# Tuning a minibinder against a Nocardia recombinase family protein

The target is a recombinase family protein from Nocardia, possibly a single domain of it: MRRRPAAVGYLRRDVSGARQQWDEVLIRSLAQRFGYDLSKTVVFGAETEDTVGRLMNVARRLGTDAVIVPSAAHFDGDVPGELVQVCDVITVAPEYTYARRPSSPFADEVQGPRPA

The starting design is a 93-residue minibinder: MLTAADLLRIAKTLAYANAERILRLRRRRGGDDDDDIFVRVSPRPTDDGIVFDVTFFSRRLRRRGRLEIRFIRRDGEYYIESVEIEAELLRLR

Modelled complex:
Amino acid sequence: MRRRPAAVGYLRRDVSGARQQWDEVLIRSLAQRFGYDLSKTVVFGAETEDTVGRLMNVARRLGTDAVIVPSAAHFDGDVPGELVQVCDVITVAPEYTYARRPSSPFADEVQGPRPA
Amino acid sequence: MLTAADLLRIAKTLAYANAERILRLRRRRGGDDDDDIFVRVSPRPTDDGIVFDVTFFSRRLRRRGRLEIRFIRRDGEYYIESVEIEAELLRLR
Repeated sequence: MRRRPAAVGYLRRDVSGARQQWDEVLIRSLAQRFGYDLSKTVVFGAETEDTVGRLMNVARRLGTDAVIVPSAAHFDGDVPGELVQVCDVITVAPEYTYARRPSSPFADEVQGPRPA
Repeated sequence: MLTAADLLRIAKTLAYANAERILRLRRRRGGDDDDDIFVRVSPRPTDDGIVFDVTFFSRRLRRRGRLEIRFIRRDGEYYIESVEIEAELLRLR
């Protein structure tokens, strides 16, 4: 069985505004088109402190390969480098992937004995 | 069946592997120079495959480059058709 790469959606309610439901659809649509397993979308409000740090913790806990956001506006216009060190960050509009540096080209070869 | 995410993983590996050479970064022990490289990738479907438009840059060296990684689909499988490389200076005020 092949493991699909894992994704978490992210948006700020105050940035999406009236478009929040549409932004959530866009996140799901991108995940499906790219072949990610989207587990949930994290929604923070304007009062949330350290949104990047909290998002990094969610990404680590869930083993997330990519965070999908509607746009860089949800990071105040600048995708945080510290988040990209944890996982890829994908914006929907414009469609960009801010790519995490791969740890090894042989990462999927890490293995021990495999029972059938 | 390969997904866009699968091809993206290959493309970003190629992008980082080439970025040091393109930006004229020295290979050093450890990851200091590696942490200075930032990569952004944009996929673009084509009639017979997919193209990844890559921008990379080094903030410390104030230099950037582009590369294009073209995949062509033949008989249900993807092959790298070309990797085209272009570098330019990133200028800051």

The site includes a helix end and loop at target Phe34 to Tyr36, a strand at Tyr96 to Ala99, the loop after it and nearby Asp88. The binder pairs its first strand with that target strand and lays its first helix across the site.

Every structure and outcome here reflects a prediction model's view of the interface, not a laboratory result. Each candidate is built on and compared with the template, the best design so far.

## 1. Lys12Gln + Arg40Lys

Q: Is Lys12Gln + Arg40Lys predicted to weaken the interaction?

A: Yes, severely. In the template, helix residue Lys12 forms a salt bridge with target Asp88, while strand residue Arg40 lies against target Tyr96 and Tyr98. Glutamine lacks the charge for that bridge, and lysine lacks arginine's flat end, which suits aromatic rings. Either loss could matter, but the candidate cannot be placed reliably on the target.

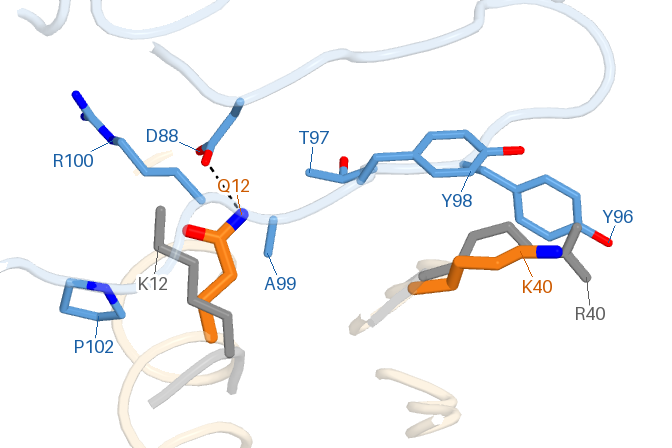
Lys12Gln + Arg40Lys, with old side chains gray, new ones orange and target residues, including Asp88, Tyr96 and Tyr98, blue. Each close-up shows one of several predicted models, with close polar atoms joined by dashes; the text follows the consensus of the predictions, so the two can differ.

## 2. Lys12Tyr + Tyr16Val + Asp34Glu

Q: True or false: Lys12Tyr + Tyr16Val + Asp34Glu changes predicted binding very little.

A: False; it deteriorates sharply, and no dependable complex emerges. Binder Tyr16 normally reaches from the helix along target Ala99 to Pro102 and hydrogen-bonds to the Ala99 backbone. Valine is probably too short for this, and position 12 again loses its charge. Binder Asp34, in a loop, only grazes target Arg101 beforehand.

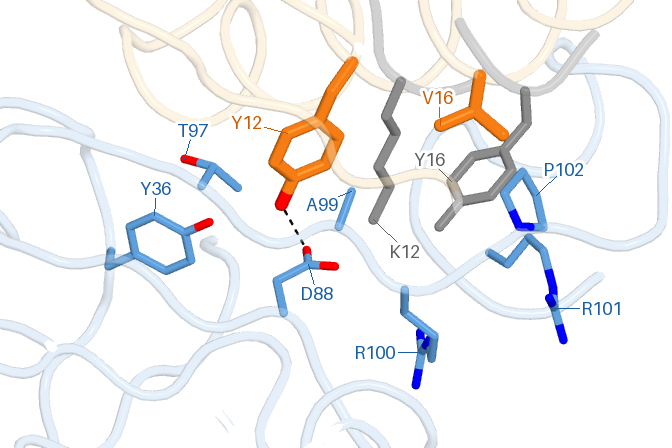
Tyr16Val + Lys12Tyr beside target Asp88 and Ala99 to Pro102.

## 3. Thr3Val + Val41Arg

Q: Is the Thr3Val + Val41Arg candidate predicted to bind more tightly than the template?

A: No, far less tightly, and its placement is uncertain. Binder Thr3 hydrogen-bonds to the backbone of target Phe34, which a valine side chain cannot do. Binder Val41 pairs backbone to backbone with target Thr97, and a long, charged arginine may disturb that pairing.

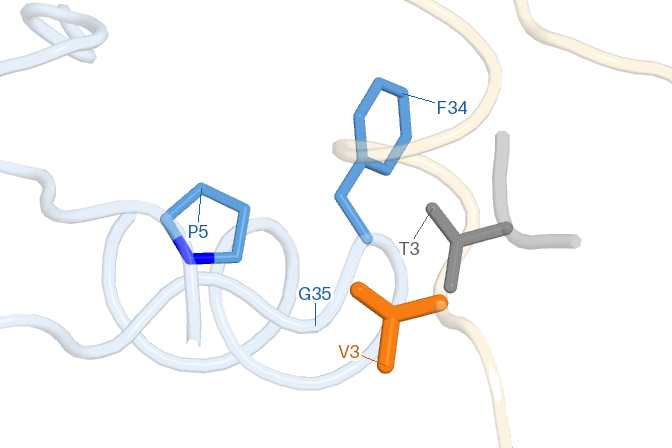
Thr3Val near target Pro5, Phe34 and Gly35.

## 4. Met1Trp + Arg40Phe

Q: Is the Met1Trp + Arg40Phe candidate expected to bind less or more avidly?

A: Much less avidly, with no trustworthy binding arrangement. Binder Met1 has no stable target contact, so suspicion falls on position 40. A rigid phenylalanine may fit target Tyr96 and Tyr98 less well than flexible arginine does, though the tryptophan could also contribute.

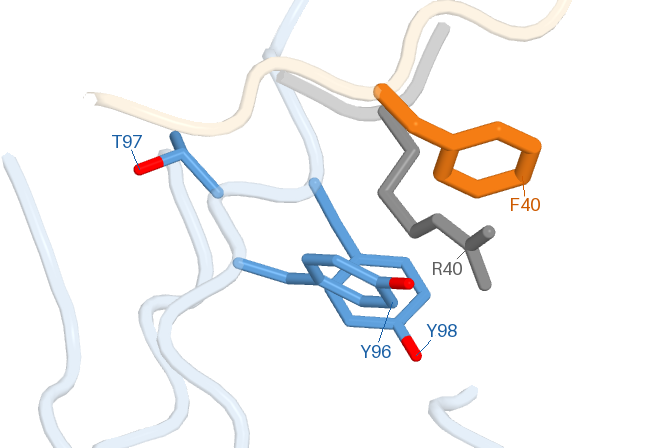
Arg40Phe beside target Tyr96, Thr97 and Tyr98.

## 5. Ala4Arg + Pro43Glu

Q: What does Ala4Arg + Pro43Glu do to predicted affinity?

A: It lowers it. On the binder's helix, Arg4 keeps alanine's contact with target Phe34 but approaches target Arg33. On its strand, Glu43 meets that phenylalanine more fully than proline does, but sits near target Glu95. Repulsion between like charges is plausible at both places. Binder Ser42 also loses its hydrogen bond to the target Glu95 backbone.

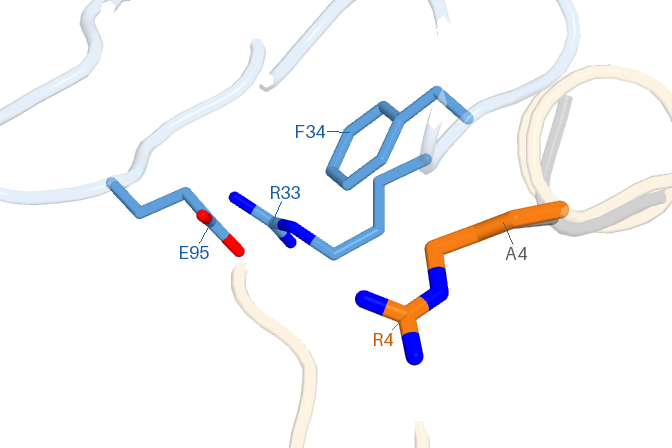
Ala4Arg with target Arg33, Phe34 and Glu95.

## 6. Glu20Asp + Pro43His

Q: Does Glu20Asp + Pro43His impair modelled binding?

A: No, it improves it, and this candidate becomes the template. Helix position 20 goes from brushing target Arg101 to forming a salt bridge with it. Binder His43 rests against target Phe34, which proline scarcely reaches, without bringing a negative charge toward target Glu95. Either change may help, and the gain comes despite binder Ser42 again losing its hydrogen bond.

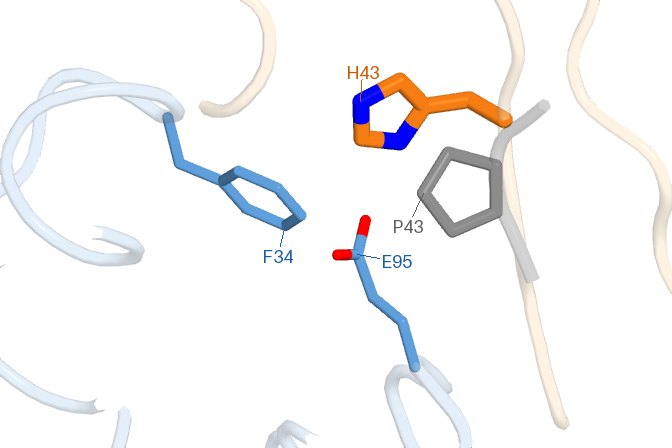
Pro43His beside target Phe34 and Glu95.

## 7. Asp34Glu + Ser42Gly

Q: True or false: Asp34Glu + Ser42Gly changes predicted binding very little.

A: True, so the template stays. Either acid at binder position 34 lies against target Arg101. Glycine gives up most of serine's contact with target Tyr96, and binder Thr3 leaves target Gly35, while binder His43 gains a hydrogen bond to target Glu95. These small changes may balance.

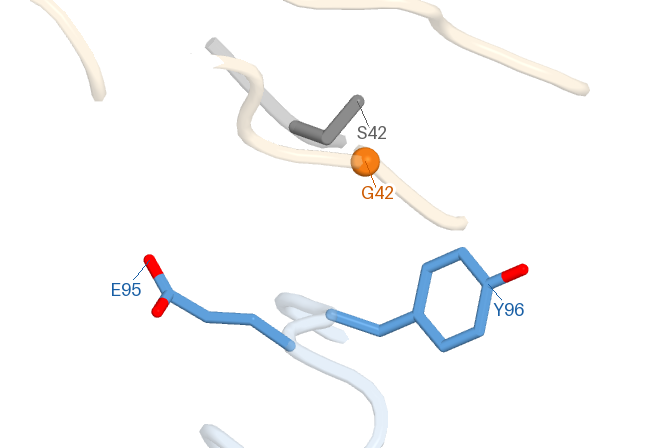
Ser42Gly beside target Glu95 and Tyr96.

## 8. Leu14Ile + Tyr16Asp + Glu77Trp

Q: Is the Leu14Ile + Tyr16Asp + Glu77Trp candidate predicted to bind more tightly?

A: No, far less tightly, and it finds no convincing position on the target. Binder Leu14 and Glu77 make no lasting target contacts in the template. The likeliest cause is therefore Tyr16Asp, which replaces the broad ring covering target Ala99 to Pro102 with a short, charged group.

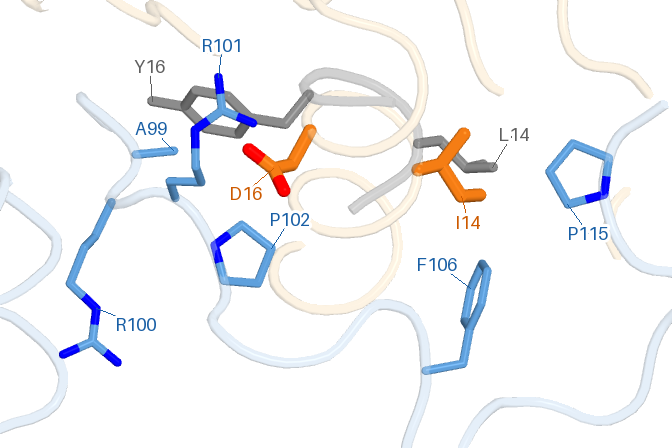
Tyr16Asp + Leu14Ile, laid onto the template's pose, with target Ala99 to Pro102.

## 9. Leu8Asn + Thr13Trp + Asp35Ser

Q: Is the Leu8Asn + Thr13Trp + Asp35Ser candidate expected to bind less or more avidly?

A: Much less avidly. In the template's helix, Leu8 sits against target Thr97 and Thr13 skims target Pro102 and Pro105, while binder loop residue Asp35 hydrogen-bonds to target Gln85. Lost hydrophobic contact, crowding by tryptophan or a broken hydrogen bond could each hurt. No reliable complex is available to distinguish them.

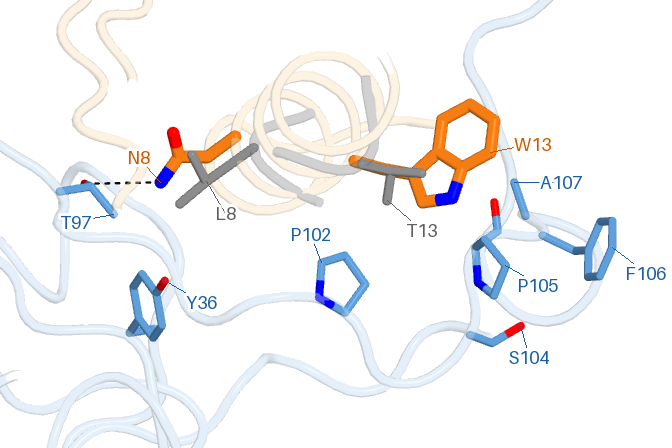
Thr13Trp + Leu8Asn near target Tyr36, Thr97, Pro102 and Pro105.

## 10. Leu14Phe + Tyr16Phe

Q: What does Leu14Phe + Tyr16Phe do to computed affinity?

A: It lowers it. Binder Phe16 still covers target Ala99 to Pro102, but without the hydroxyl it loses the hydrogen bond to that backbone, and the binder shifts. Although position 14 remains out of steady contact, its added bulk might disturb the helix, so the hydroxyl cannot take all the blame.

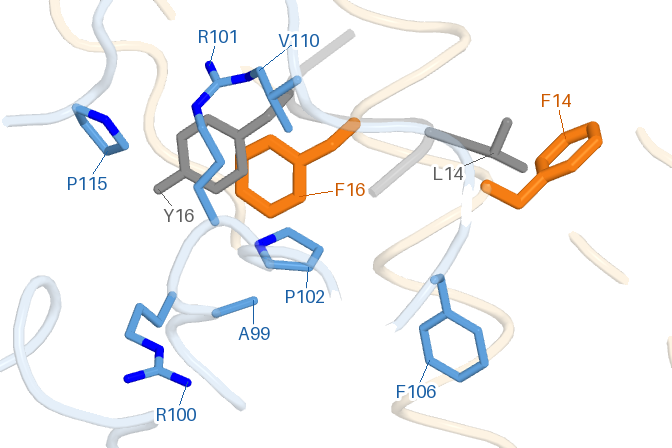
Tyr16Phe + Leu14Phe with target Ala99 to Pro102 and Phe106.

## 11. Asp34Ser + Phe38Leu

Q: Does Asp34Ser + Phe38Leu impair predicted binding?

A: No; it is left intact, and the template stays. Serine in the binder's loop loosens the contact with target Arg101, while Leu38 on its strand gains one with target Tyr98 that phenylalanine lacks. The effects may cancel, or both may be minor.

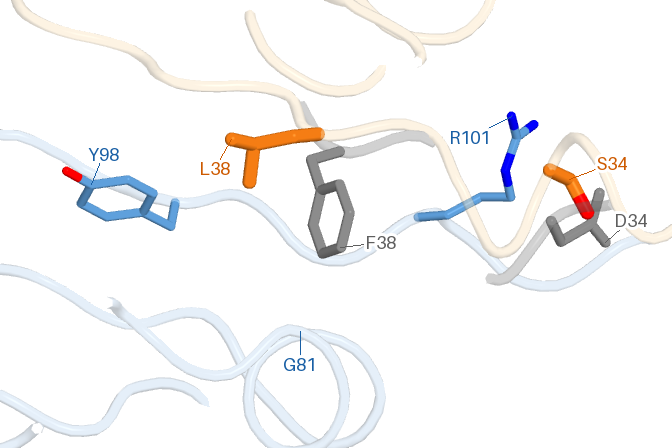
Asp34Ser + Phe38Leu with target Gly81, Tyr98 and Arg101.

## 12. Ala4Ile + Val41Ile

Q: Is Ala4Ile + Val41Ile predicted to weaken the interaction?

A: No, the modelled interaction tightens, and both substitutions join the template. Binder Ile4 reaches target Arg33 as well as Phe34, adding surface without the charge that arginine brings here. Binder Ile41 preserves the backbone pairing with target Thr97. Elsewhere, binder Leu8 now meets target Phe34, and binder Arg9 forms a salt bridge with target Asp108. Fuller packing may explain the gain, though neither substitution is tested alone.

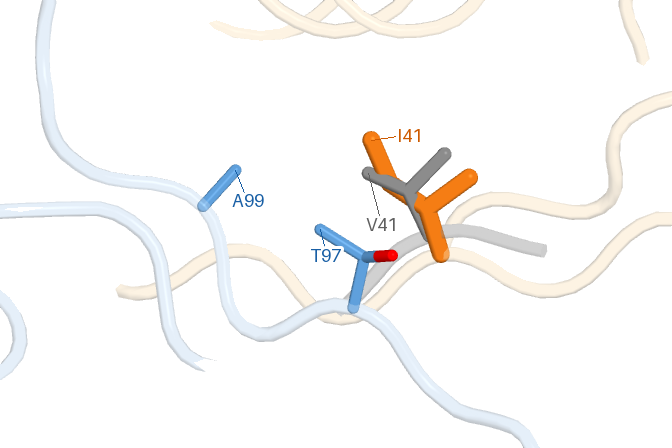
Val41Ile beside target Thr97 and Ala99.

## 13. Ala17Asp + Ile85Leu + Glu86Ile

Q: True or false: Ala17Asp + Ile85Leu + Glu86Ile changes predicted binding very little.

A: False; it improves, and all three are carried forward. Position 17 lies in the binder's first helix and the others in its fourth strand, and none touches the target steadily before or after. Binder Arg9 even loses its salt bridge with target Asp108. The contacts do not explain this gain.

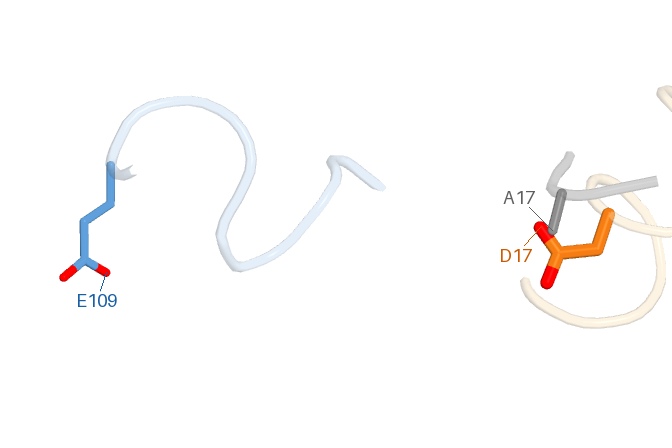
Ala17Asp with target Glu109.

## 14. Thr13Arg + Tyr16Phe + Glu84Lys

Q: Is the Thr13Arg + Tyr16Phe + Glu84Lys candidate predicted to bind more tightly?

A: No, about as tightly, so it is not kept. Binder Phe16 again retains the ring contacts and loses the hydrogen bond. Binder Arg13 reaches further than threonine, lying against target Pro102 and Pro105 and hydrogen-bonding to the target Ser103 backbone, while position 84 stays off the interface. Arginine may compensate for the missing hydroxyl, or the hydroxyl may matter little.

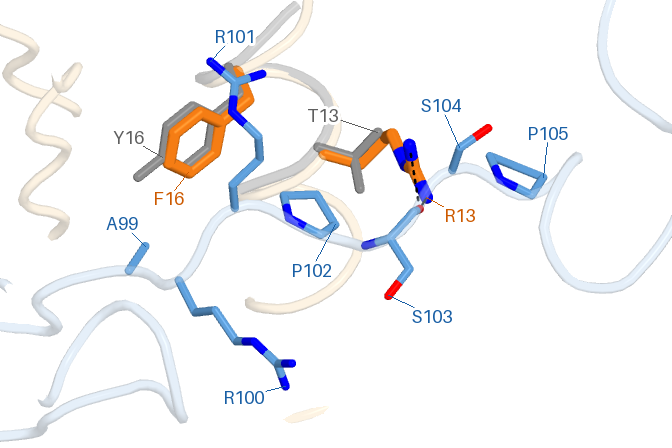
Tyr16Phe + Thr13Arg along target Ala99 to Pro105.

## 15. Asp20Asn + Ser42Asn

Q: Is the Asp20Asn + Ser42Asn candidate expected to bind less or more avidly?

A: About equally avidly, and the template is unchanged. Binder Asn42 leans on target Tyr96 as serine does. Neutral Asn20 gives up the salt bridge with target Arg101, which suggests that this bridge is dispensable.

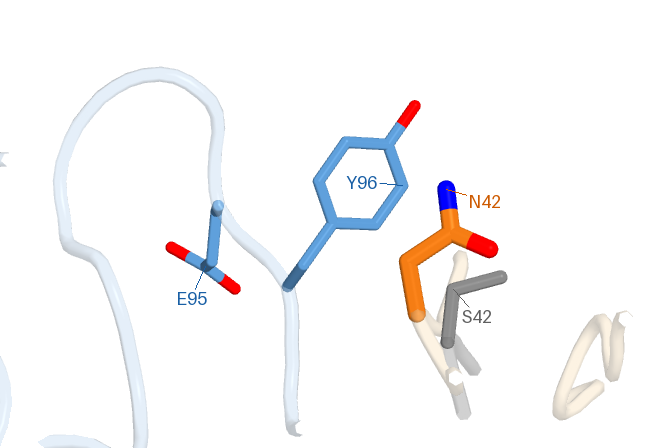
Ser42Asn beside target Glu95 and Tyr96.

## 16. Ala5Val + Asp20Ser

Q: What does Ala5Val + Asp20Ser do to predicted affinity?

A: It lowers it. Binder Ala5, early in the helix, touches target Tyr36 and shares a backbone hydrogen bond with target Phe34. Valine keeps both and adds contact with target Pro5, Phe34 and Gly35, yet the binder shifts and its Thr3 loses its hydrogen bond. This looks like crowding, although binder Ser20 also loses touch with target Arg101.

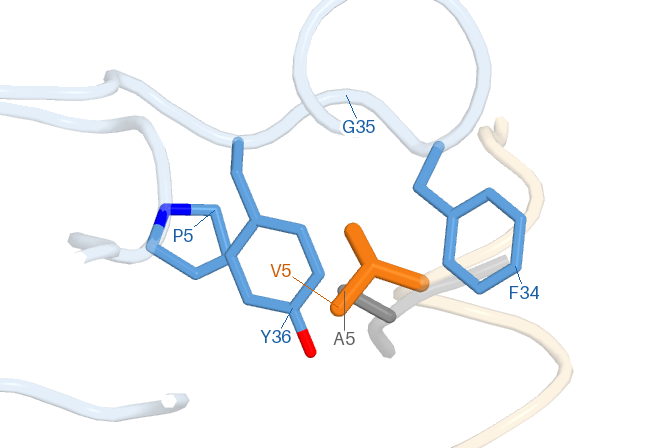
Ala5Val among target Pro5, Phe34, Gly35 and Tyr36.

## 17. Ala5Leu + Asp20Asn + Arg40Lys

Q: Does Ala5Leu + Asp20Asn + Arg40Lys impair modelled binding?

A: Yes, severely. Leucine touches the same target residues as valine, but binder positions 3 and 5 both lose their hydrogen bonds to target Phe34. New contacts, including a salt bridge from binder Arg59 to target Asp78, do not make up for it. Binder Lys40 still meets target Tyr96 and Tyr98, and the bridge lost at position 20 is also absent in candidate 15, so bulk at position 5 is the leading suspect.

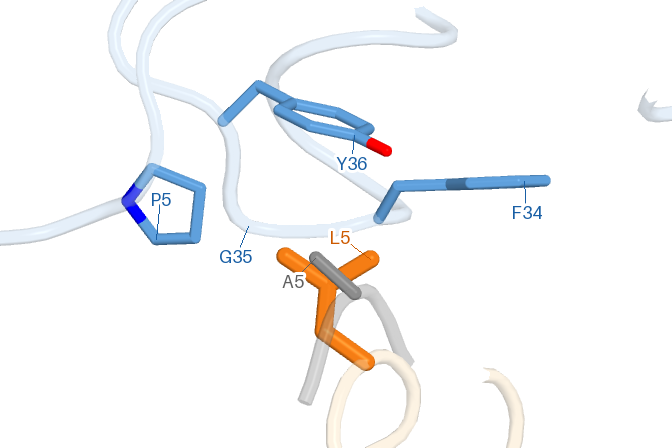
Ala5Leu among target Pro5, Phe34, Gly35 and Tyr36.

## 18. Ala5Asp + Asp20Glu + Asp35Asn

Q: Is Ala5Asp + Asp20Glu + Asp35Asn predicted to weaken the interaction?

A: Yes, greatly. Binder Asp5 contacts only target Pro5, the binder moves, and both hydrogen bonds to target Phe34 disappear. Binder Glu20 keeps the salt bridge with target Arg101, and position 35 still only grazes target Gln85. Aspartate is probably too large or too polar for alanine's snug position.

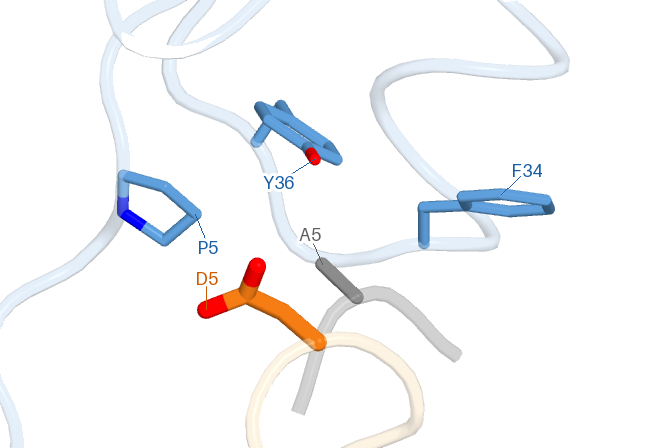
Ala5Asp near target Pro5, Phe34 and Tyr36.

## What this target wants from a binder

The best design overall is candidate 13: MLTIADLLRIAKTLAYDNADRILRLRRRRGGDDDDDIFVRISHRPTDDGIVFDVTFFSRRLRRRGRLEIRFIRRDGEYYIESVELIAELLRLR

It carries Ala4Ile + Ala17Asp + Glu20Asp + Val41Ile + Pro43His + Ile85Leu + Glu86Ile. Its interface is confidently modelled, and it is predicted to bind far better than the starting design.

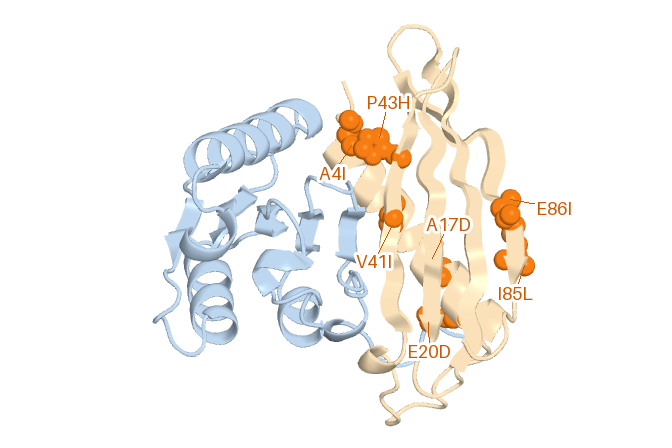
The final complex, with the target pale blue, the binder pale orange and side chains that differ from the start as orange spheres.

Around target Phe34, the predictions favor a close fit, with hydrogen-bonding threonine at binder position 3, hydrophobic isoleucine at 4, small alanine at 5 and histidine at 43. Along the target strand, they favor backbone pairing through branched hydrophobic residues at binder positions 39 and 41, with Arg40 against the target's tyrosines and Leu8 over target Thr97.

Further along, they favor a positive Lys12 facing target Asp88 and an aromatic ring at position 16, with tyrosine the safer choice. Binder positions 20, 34 and 42 appear more forgiving.

The predictions discourage larger or charged residues at position 5, small residues at 16, loss of the charge at 12 and like charges beside target Arg33 or Glu95. Candidates that replace Arg40, or put polar side chains at 8 or 41, also fare poorly. Because every candidate combines substitutions, these preferences remain inferences.